The target is a DUF1801 domain-containing protein from Flavobacterium; the sequence shown may be one domain of it.

Target: MDTETASFFEKLSHPLQAGILHLRDGIKNSFPSLRENIKWNAPNYQYKDIDFLTFNLAKPKEIRLVLHRGAKVKEALTDNLIDDQSGLLQWAAKDRAILTFSSMDEITAQEQNLKAIIQKWMDRL

Starting design, a minibinder of 77 residues: MELEEILEEEDADEEILTFATIFSFFAKEEPGISGEIVKLGKAVIKEMKKASPEEREELVNRAFLLLQELFDKAENQ

Predicted structure:
């Protein structure tokens, strides 16, 4: 873990910071091959040097995750990139979606669904 | 809405698409400040297209600070 990332988490001040840390720990434990950095004042994750999972913390009472893929991939998609049976994803495009958590209870209730979504997304990168 | 149009563009770069996604969902979710969110998002995207990678990071960080101020203002009203 680099100095910028360590400093970010040491200084983290957010109404849901316990939830942010919980999600971070779960992601790192389940997907140790991911690289973590700080982008746009929030955690960001890369697989095979592709940015694909980006936190956004601008709204103070929620944690937003954006799933996306590199713009240099020109694969034509006929359907959404993954099949999400949980209903957690709100889609902006076939390869771009968000998830939103507003409480620790919501995070813990959905944690296994989130892990499944991340794995499926990684398999398509 | 122009933010949604950017999401449909095949040649927009990944950072612009991710930024537009974030702002587009916030605008839809916050009807009372949707116009302000869209106006801010469009202005920032215009500048992102002209900026170097280093300049772009500063623009986006400032944009999210301004967005947070919009959320704080709406909550207090």
């Amino acid at each position: 873990m680099d100095t910028e990332t360590a400093s970010f988490f040491e200084k983290l001040s957010h109404p849901l910071q316990a939830g942010i840390l919980h999600l971070r720990d779960g992601i790192k434990n389940s997907f140790p091959s991911l690289r973590e950095n700080i982008k746009w004042n929030a955690p960001n994750y890369q697989y095979k040097d592709i940015d694909f999972l980006t936190f956004n913390l601008a709204k103070p009472k929620e944690i937003r995750l954006v799933l996306h893929r590199g713009a240099k991939v020109k694969e034509a998609l006929t359907d959404n990139l993954i099949d999400d049976q949980s209903g957690l994803l709100q889609w902006a495009a076939k390869d771009r979606a968000i998830l939103t958590f507003s409480s620790m209870d919501e995070i813990t209730a959905q944690e296994q669904n989130l892990k499944a979504i991340i794995q499926k997304w990684m398999d398509r990168l | 809405m122009e933010l949604e149009e950017i999401l449909e563009e095949e040649d927009a770069d990944e950072e612009i698409l991710t930024f537009a996604t974030i702002f587009s969902f916030f605008a839809k979710e916050e009807p009372g400040i949707s116009g302000e969110i869209v106006k801010l998002g469009k202005a920032v995207i215009k500048e992102m297209k002209k900026a170097s990678p280093e300049e772009r990071e500063e623009l986006v960080n400032r944009a999210f600070l301004l967005l947070q101020e919009l959320f704080d203002k709406a909550e207090n009203q």

All structures and outcomes here are computed from modelled interfaces; none has been measured in an experiment.

Trial 1 takes the starting design as the template and makes the edits E15L, T18L, F26Q and F71W. The first three sit on helix 2, the last on helix 4. In the template, E15 forms a salt bridge with the target's K39 and packs against its W40. T18 lies on W40 and hydrogen-bonds to R96, F26 covers K59 and R64, and F71 covers A58, K59 and P60. The variant comes out far behind in the prediction, so the template stays. L15 keeps W40 but not K39, and L18 gains V66 and H68 but gives up the R96 hydrogen bond. Q26 hydrogen-bonds to R64, and W71 keeps only K59. A likely cost is that leucine has no charge to offer K39.

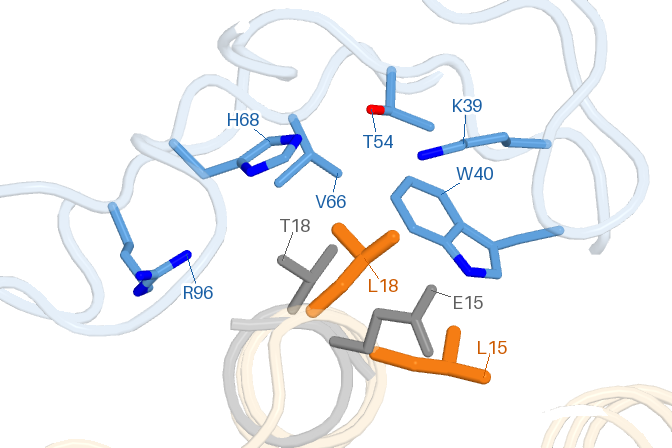
E15L and T18L near target residues K39, W40, H68 and R96, with the old side chains in gray, the new ones in orange and the target in blue. Throughout, dashed lines are the polar contacts of just the one model drawn; a bond that most other predictions lack is treated as absent in the text.

Trial 2 makes the edits E14R, E29M, F64V and F71K. In the template, E14 on helix 2 hydrogen-bonds to the target's H68, and E29, at the end of that helix, pairs with R64 while sitting near the like-charged E62. On helix 4, F64 packs against W40, N56 and A58, and F71 against A58, K59 and P60. The predicted effect is strongly negative, and the template is unchanged. The model settles on no reliable pose, so the new contacts can't be read. Charge offers one plausible reason: R14 and K71 bring positive side chains to a target surface already rich in lysine and arginine.

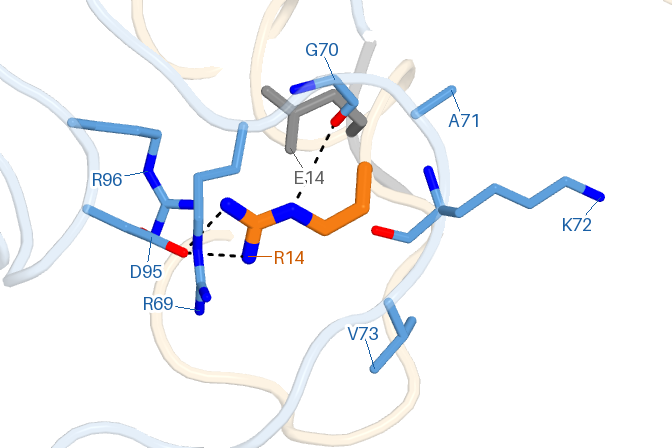
E14R beside target residues G70, K72, D95 and R96.

Trial 3 makes the edits L7F, E14K, T18D and F71L. L7, on helix 1, only grazes the target's R96; the other three positions have the contacts already described. This variant, too, is predicted to impair binding badly, and none of its edits is kept. F7 still only grazes R96. K14 leaves H68 and rests on the target's A71, D18 keeps W40 but loses the R96 hydrogen bond, and L71 has no lasting contact. Nearby, E15 loses K39. Part of the cost may be the smaller side chain at 71, which gives up the broad aromatic surface of phenylalanine.

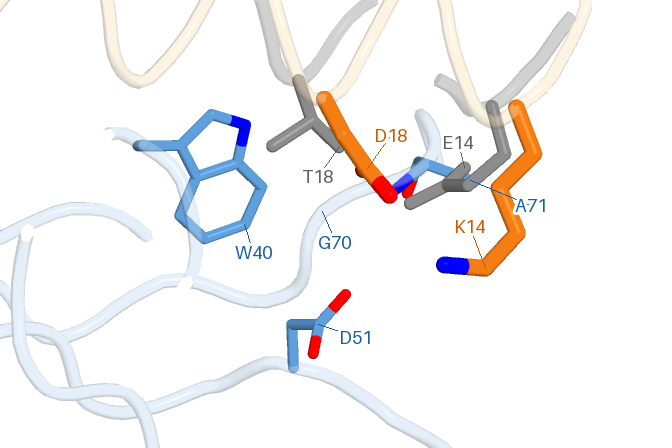
E14K and T18D near target residues W40, D51, G70 and A71, with the old binder laid onto the new pose.

Trial 4 makes the edits E14D, S24Y and Q68T. E14 hydrogen-bonds to the target's H68, S24 on helix 2 has no lasting contact, and Q68 on helix 4 touches A58 only lightly. The variant comes out ahead in the prediction, so D14, Y24 and T68 all enter the template. D14 keeps the H68 hydrogen bond, packs against G70 and adds a salt bridge with R96, despite lying near the like-charged D51. T68 hydrogen-bonds to the backbone of A58, while Y24 still finds no steady partner. The new charge pair with R96 probably helps, but the three edits came together and can't be ranked.

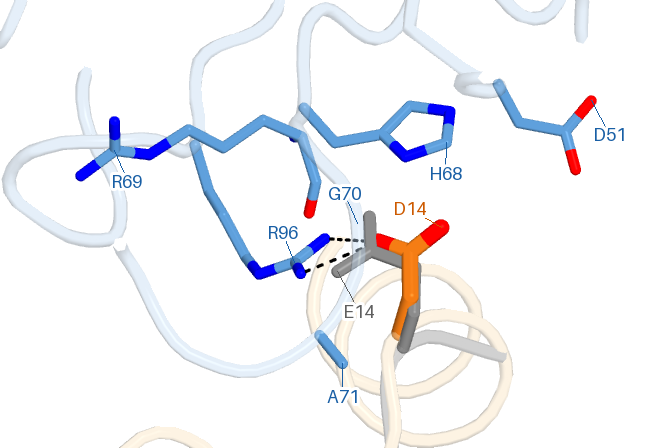
E14D near target residues D51, H68, G70 and R96.

Trial 5 makes the edits D14Y, F71E and E75W. D14 holds the target's H68 and R96, F71 covers A58, K59 and P60, and E75, near the end of helix 4, pairs with K61. The variant comes out behind, and the template stands. Y14 packs against D51, H68 and G70 but has neither the hydrogen bond nor the salt bridge. E71 swaps its packing for a salt bridge with K59, and W75 has no lasting contact. Tyrosine and tryptophan carry no negative charge, so the pairings with R96 and K61 are lost, which probably matters.

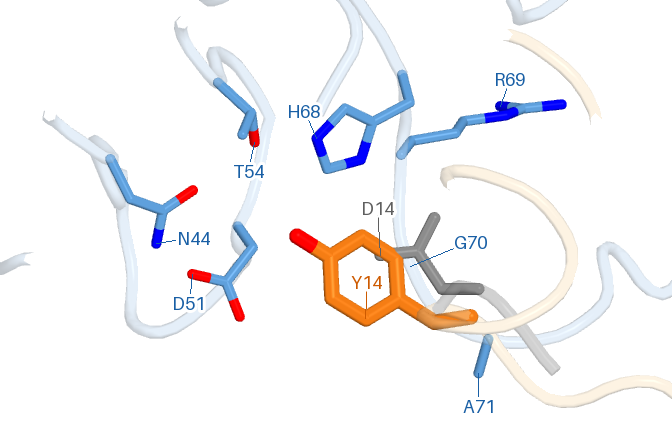
D14Y near target residues D51, H68, G70 and A71.

Trial 6 makes the edits D14E, T68Q and D72Y. D14 and T68 make the contacts gained in trial 4, and D72, on helix 4, lightly touches the target's P60. The predicted effect is negative, and large; nothing is carried forward. E14 keeps H68, G70 and R96 and adds a salt bridge with K74, while Y72 now packs against P60. Q68, however, only skims L57 and A58. The lost hydrogen bond to the A58 backbone is a likely cost, though the contacts don't account for so large a drop.

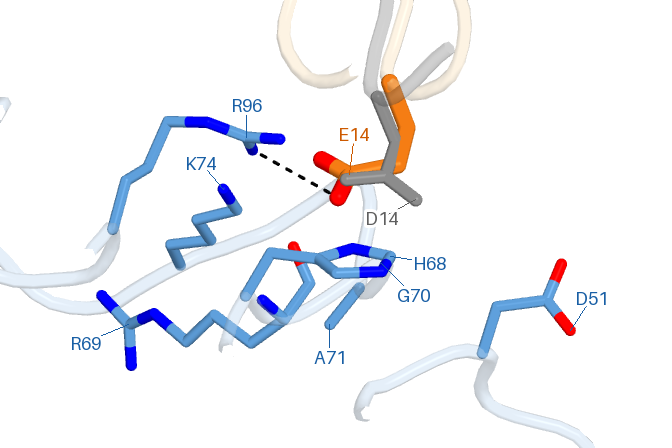
D14E near target residues H68, G70, K74 and R96.

Trial 7 makes the edits F25Y, E30L and L67A. F25, on helix 2, packs against the target's Q90, W91, A92 and I98. E30, in the loop after that helix, forms a salt bridge with K59, and L67, on helix 4, lies on A58. The variant falls far behind in the prediction, and the template is kept. Again there is no trustworthy pose to read contacts from. One probable loss is the charge pair with K59, which leucine can't form.

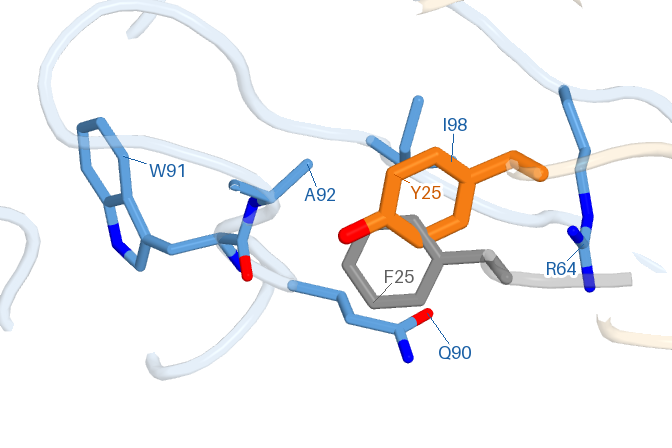
F25Y near target residues Q90, W91, A92 and I98.

Trial 8 makes the edits F25I, V60I and T68Q. F25 has the contacts just given, V60 on helix 4 packs against the target's W40, and T68 hydrogen-bonds to the backbone of A58. The set is predicted to impair binding by a wide margin, so all three edits are dropped. I25 keeps Q90, A92 and I98 but not W91, and I60 keeps W40. Q68 only skims A58 and P60, while L67 and F71 both lose A58. As in trial 6, the missing hydrogen bond at 68 is a plausible part of the cost.

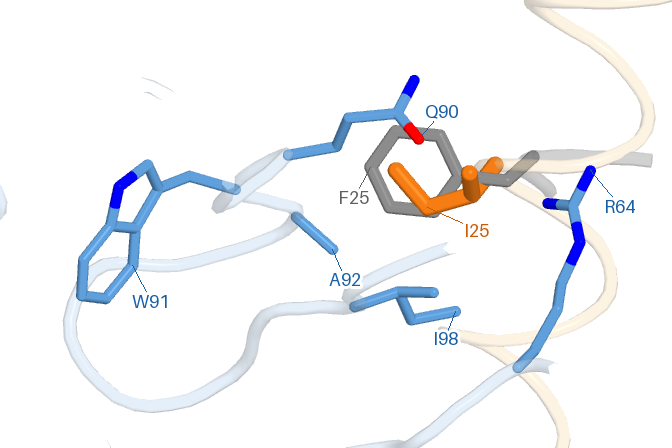
F25I near target residues Q90, W91, A92 and I98.

Trial 9 makes the edits D14E, F19A, E30V and L67F. D14 holds the target's H68 and R96, F19 on helix 2 covers W40, E30 pairs with K59, and L67 lies on A58. The result is far behind the template, which doesn't change. E14 keeps its partners and adds a hydrogen bond to the backbone of R69. A19 hardly reaches W40, and V30 and F67 have no lasting contact. Alanine is probably too small to cover the tryptophan.

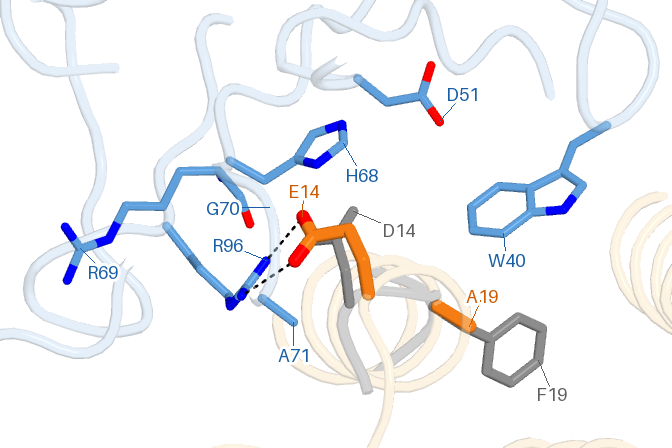
D14E and F19A near target residues W40, H68, R69 and R96.

Trial 10 makes the edits E15D, F26Y, E29D and F64N. E15 pairs with the target's K39 and packs against W40; F26 covers K59 and R64. E29 pairs with R64 close to the like-charged E62, and F64 packs against W40 and A58. This variant is predicted to improve binding, and all four edits join the template. D15 and D29 keep their salt bridges, and D29 is no longer crowded by E62. Y26 keeps its packing and hydrogen-bonds to N56, as does N64, which still touches A58. Polar groups facing the polar N56 are a likely benefit, though no edit was tested alone.

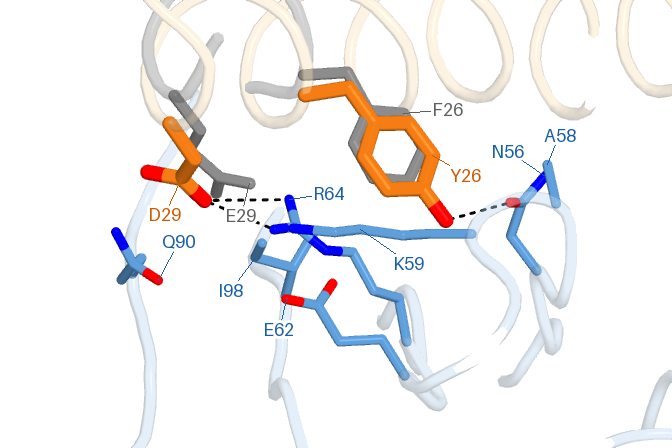
F26Y and E29D near target residues N56, K59, E62 and R64.

Trial 11 makes the edits D29N, E57Y and L67F. D29 has its salt bridge with the target's R64. E57, at the start of helix 4, packs against W40 and hydrogen-bonds to its backbone, and L67 lies on A58. The predicted effect is strongly negative, and the template remains. N29 merely brushes R64 and Q90, Y57 packs against K39 and W40 without the hydrogen bond, and F67 touches A58 lightly. Asparagine is neutral, so the charge pair with R64 is gone, a probable cause of some of the loss.

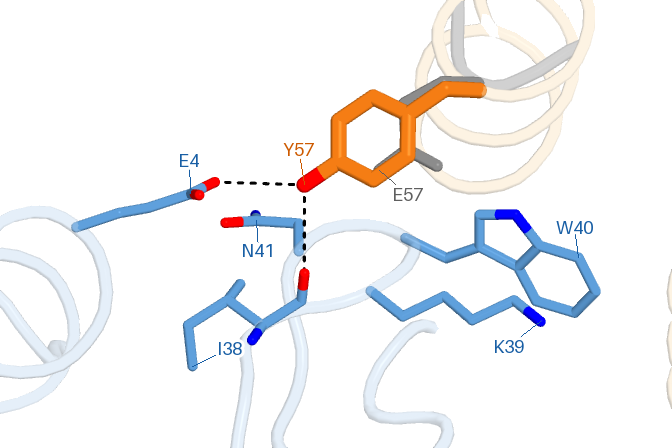
E57Y near target residues K39, W40 and N41.

Trial 12 makes the edits F19V, F25I, R62E and L70I. F19 covers the target's W40, and F25 packs against Q90, W91, A92 and I98. Positions 62 and 70 of the binder, on helix 4, have no lasting contact. The variant comes out ahead, and V19, I25, E62 and I70 become part of the template. V19 keeps W40, and I25 keeps all its partners except W91. E62 and I70 still touch nothing steadily, but T21 now reaches R96 and I98. The smaller side chain at 25 may leave T21 more room. F25I also appeared in trial 8, which fell far behind, so it doesn't decide the outcome by itself.

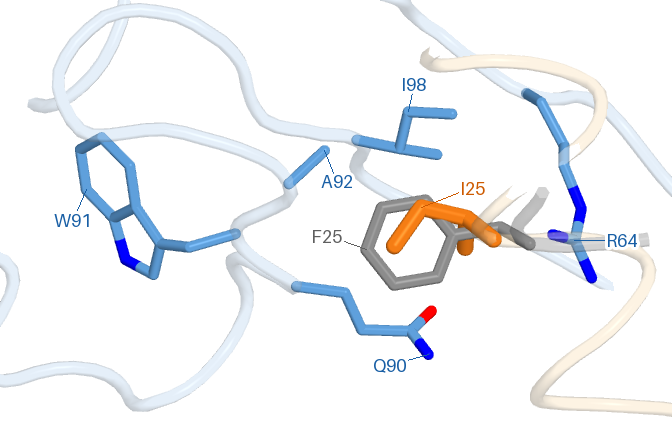
F25I near target residues Q90, W91, A92 and I98.

Trial 13 makes the edits L17V, Y24R, D29N and D72G. On helix 2, L17 packs against the target's R96, Y24 now packs against A92, and D29 pairs with R64 and hydrogen-bonds to Q90. D72 grazes P60. The variant comes out far behind, and no edit is kept. The model gives no dependable pose. The loss of negative charge opposite R64 is again a reasonable suspect, as in trial 11.

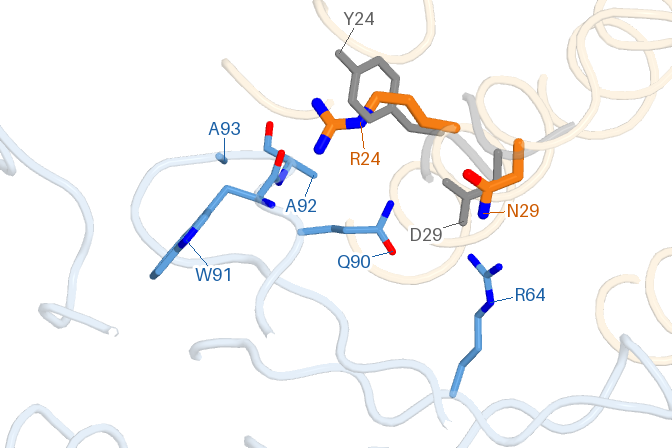
Y24R and D29N near target residues R64, Q90, W91 and A92, with the variant laid onto the earlier design's pose.

Trial 14 makes the edits D14Q, I25M and E30P. D14 holds the target's H68 and R96, I25 packs against Q90, A92 and I98, and E30 pairs with K59 near E62. Binding is predicted to be impaired, and the template is retained. Q14 hydrogen-bonds to R96 but loses H68. M25 regains W91, and its backbone hydrogen-bonds to R64. P30 has no lasting contact, and T21 loses R96 and I98. Glutamine and proline are uncharged, so two salt bridges disappear, which probably outweighs the gains at 25.

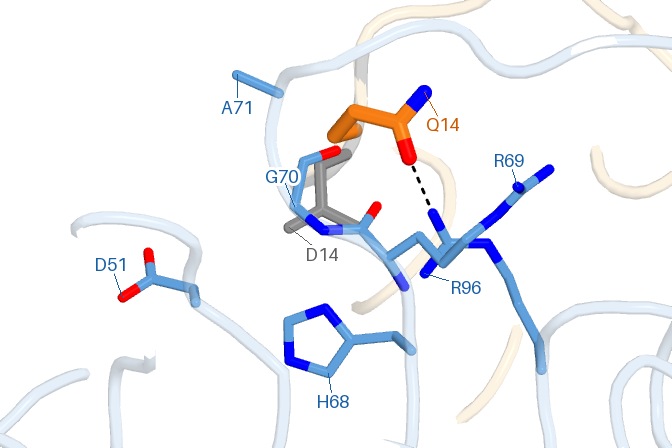
D14Q near target residues D51, H68, G70 and R96.

Trial 15 makes the edits D14E, D15E, I25F and D29E, which return four positions to their starting residues. In the template, D14 pairs with the target's R96, D15 with K39 and D29 with R64, and I25 packs against Q90, A92 and I98. The variant comes out behind, so the template keeps its aspartates and I25. All three salt bridges survive, and F25 regains W91. But E29 lies near E62 again and loses Q90, and T18 loses H68. Repulsion between E29 and E62 may contribute; otherwise the contacts explain little.

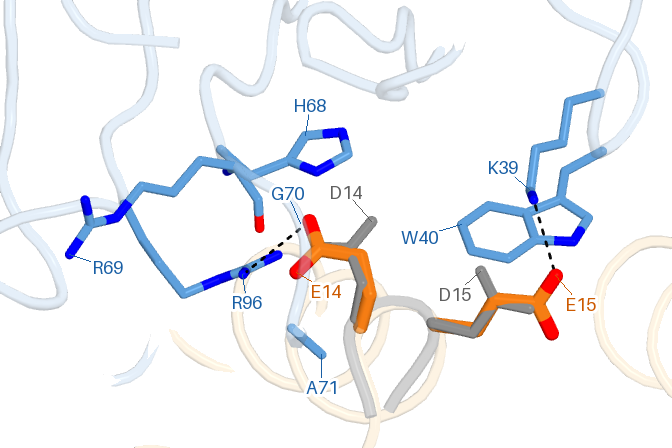
D14E and D15E near target residues K39, W40, H68 and R96.

Trial 16 makes the edits L17I, F71M and E75D. L17 packs against the target's R96, F71 against K59, and E75 against K61, with a salt bridge. The predicted effect is negative, and the edits are discarded. I17 keeps R96 and adds K72, and M71 keeps K59 and adds A58. D75 has no lasting contact, and T18 loses its hydrogen bond to R96. Aspartate is shorter than glutamate and probably falls short of K61.

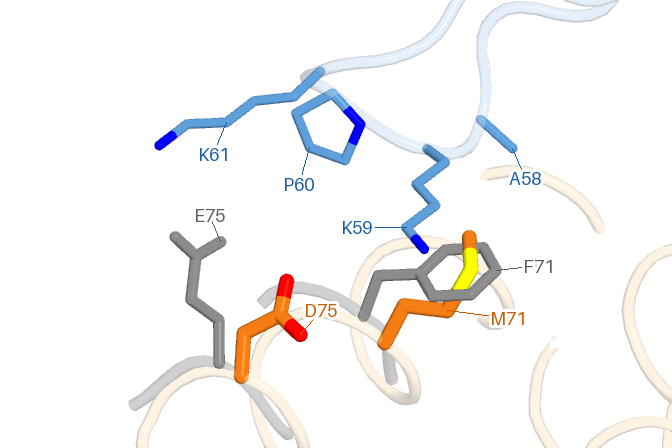
F71M and E75D near target residues A58, K59, P60 and K61.

Trial 17 makes the edits L17A, Y26V and F71L. L17 and F71 touch the target's R96 and K59. Y26 packs against N56, K59 and R64 and hydrogen-bonds to N56 and to the backbone of K59. The variant is predicted to bind less well than the template, which carries on unchanged. A17 keeps R96 and L71 keeps K59, but V26 keeps only R64. Valine's side chain can't form hydrogen bonds, a likely reason for some of the loss.

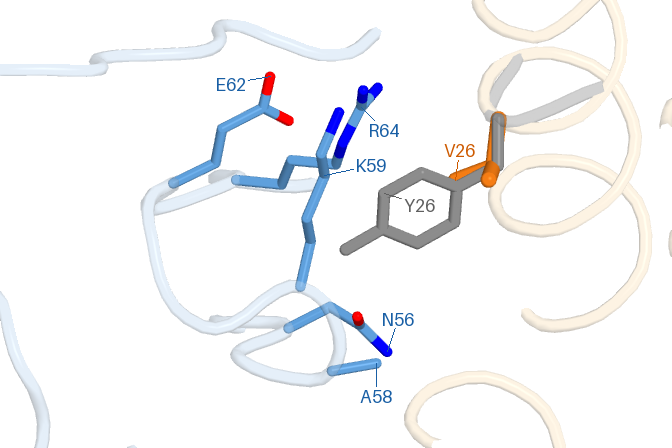
Y26V near target residues N56, K59, E62 and R64.

Trial 18 makes the edits I25Y, D29I and T68F. I25 packs against the target's Q90, A92 and I98, and D29 holds R64 and Q90. T68 lies on P60 and hydrogen-bonds to the backbone of A58. The variant drops far behind in the prediction, and the template holds. Y25 keeps its packing and adds a hydrogen bond to the backbone of W91. I29 only skims K59, E62 and R64, and F68 keeps P60 but not the hydrogen bond. The greasy I29 can't replace the charge pair with R64, which probably costs more than Y25 gains.

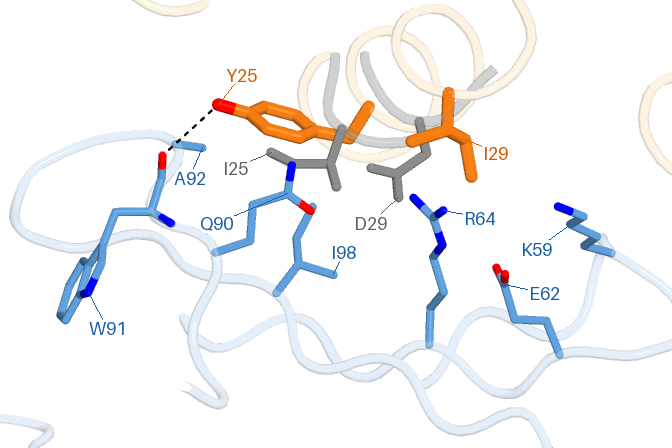
I25Y and D29I near target residues R64, Q90, W91 and A92.

Trial 19 makes the edits E57L, V60I, N64M and F71Q, all on helix 4. E57 packs against the target's W40 and hydrogen-bonds to its backbone, and V60 also covers W40. N64 hydrogen-bonds to N56 and packs against A58, and F71 lies on K59. The outcome is far behind, and the template stays as it was. L57 and I60 keep W40, and Q71 keeps K59, but the hydrogen bonds at 57 and 64 are gone and M64 only grazes N56 and A58. The loss of polar partners is the likeliest cause.

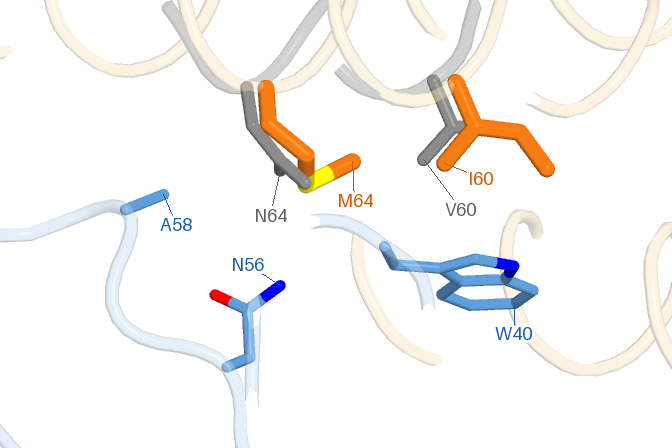
V60I and N64M near target residues W40, N56 and A58.

The best design overall is therefore the template formed in trial 12. It is predicted to bind far better than the starting design, with a confidently modelled interface.

Final design: MELEEILEEEDADDDILTVATIFYIYAKDEPGISGEIVKLGKAVIKEMKKASPEEREELVNEANLLLTEIFDKAENQ

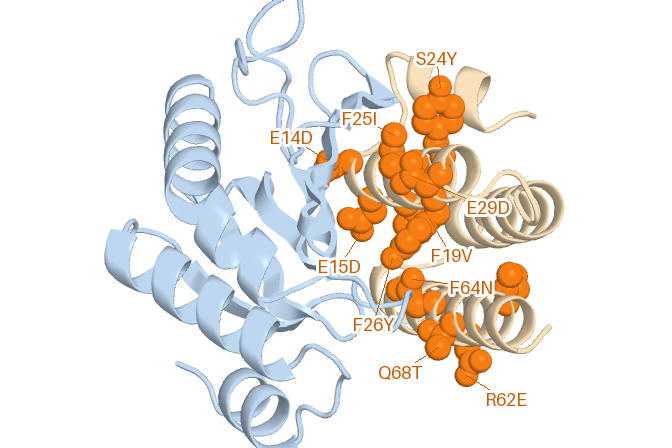
The whole final complex, with the target in pale blue, the binder in pale orange and the side chains that differ from the start as orange spheres.

The predictions favor a binder that answers this target's many positive charges with acids on helix 2 and its flank. Aspartate does well at 14, 15 and 29, facing the target's R96, K39 and R64; glutamate does well at 30 and 75, facing K59 and K61. Every uncharged or positive replacement tried at these positions was in a variant that fell behind. Glutamate at 14, 15 and 29 kept the salt bridges but never came out ahead of aspartate.

W40 wants cover from modest hydrophobic side chains, such as valine at 19 and 60, with E57 holding its backbone. N56 wants polar partners, Y26 and N64, and T68 suits the backbone of A58. Around A92 and I98, isoleucine at 25 is favored in the final setting, but with doubt, since it has been in both leading and trailing variants. L17, L67 and F71 are best left alone: no replacement tried there came out ahead.

What to avoid is lysine or arginine at 14, loss of charge at 29 or 30, and greasy side chains where N56 or the A58 backbone needs a hydrogen bond. Because the edits were always made in groups, these are patterns shared across variants, not proven effects of single residues.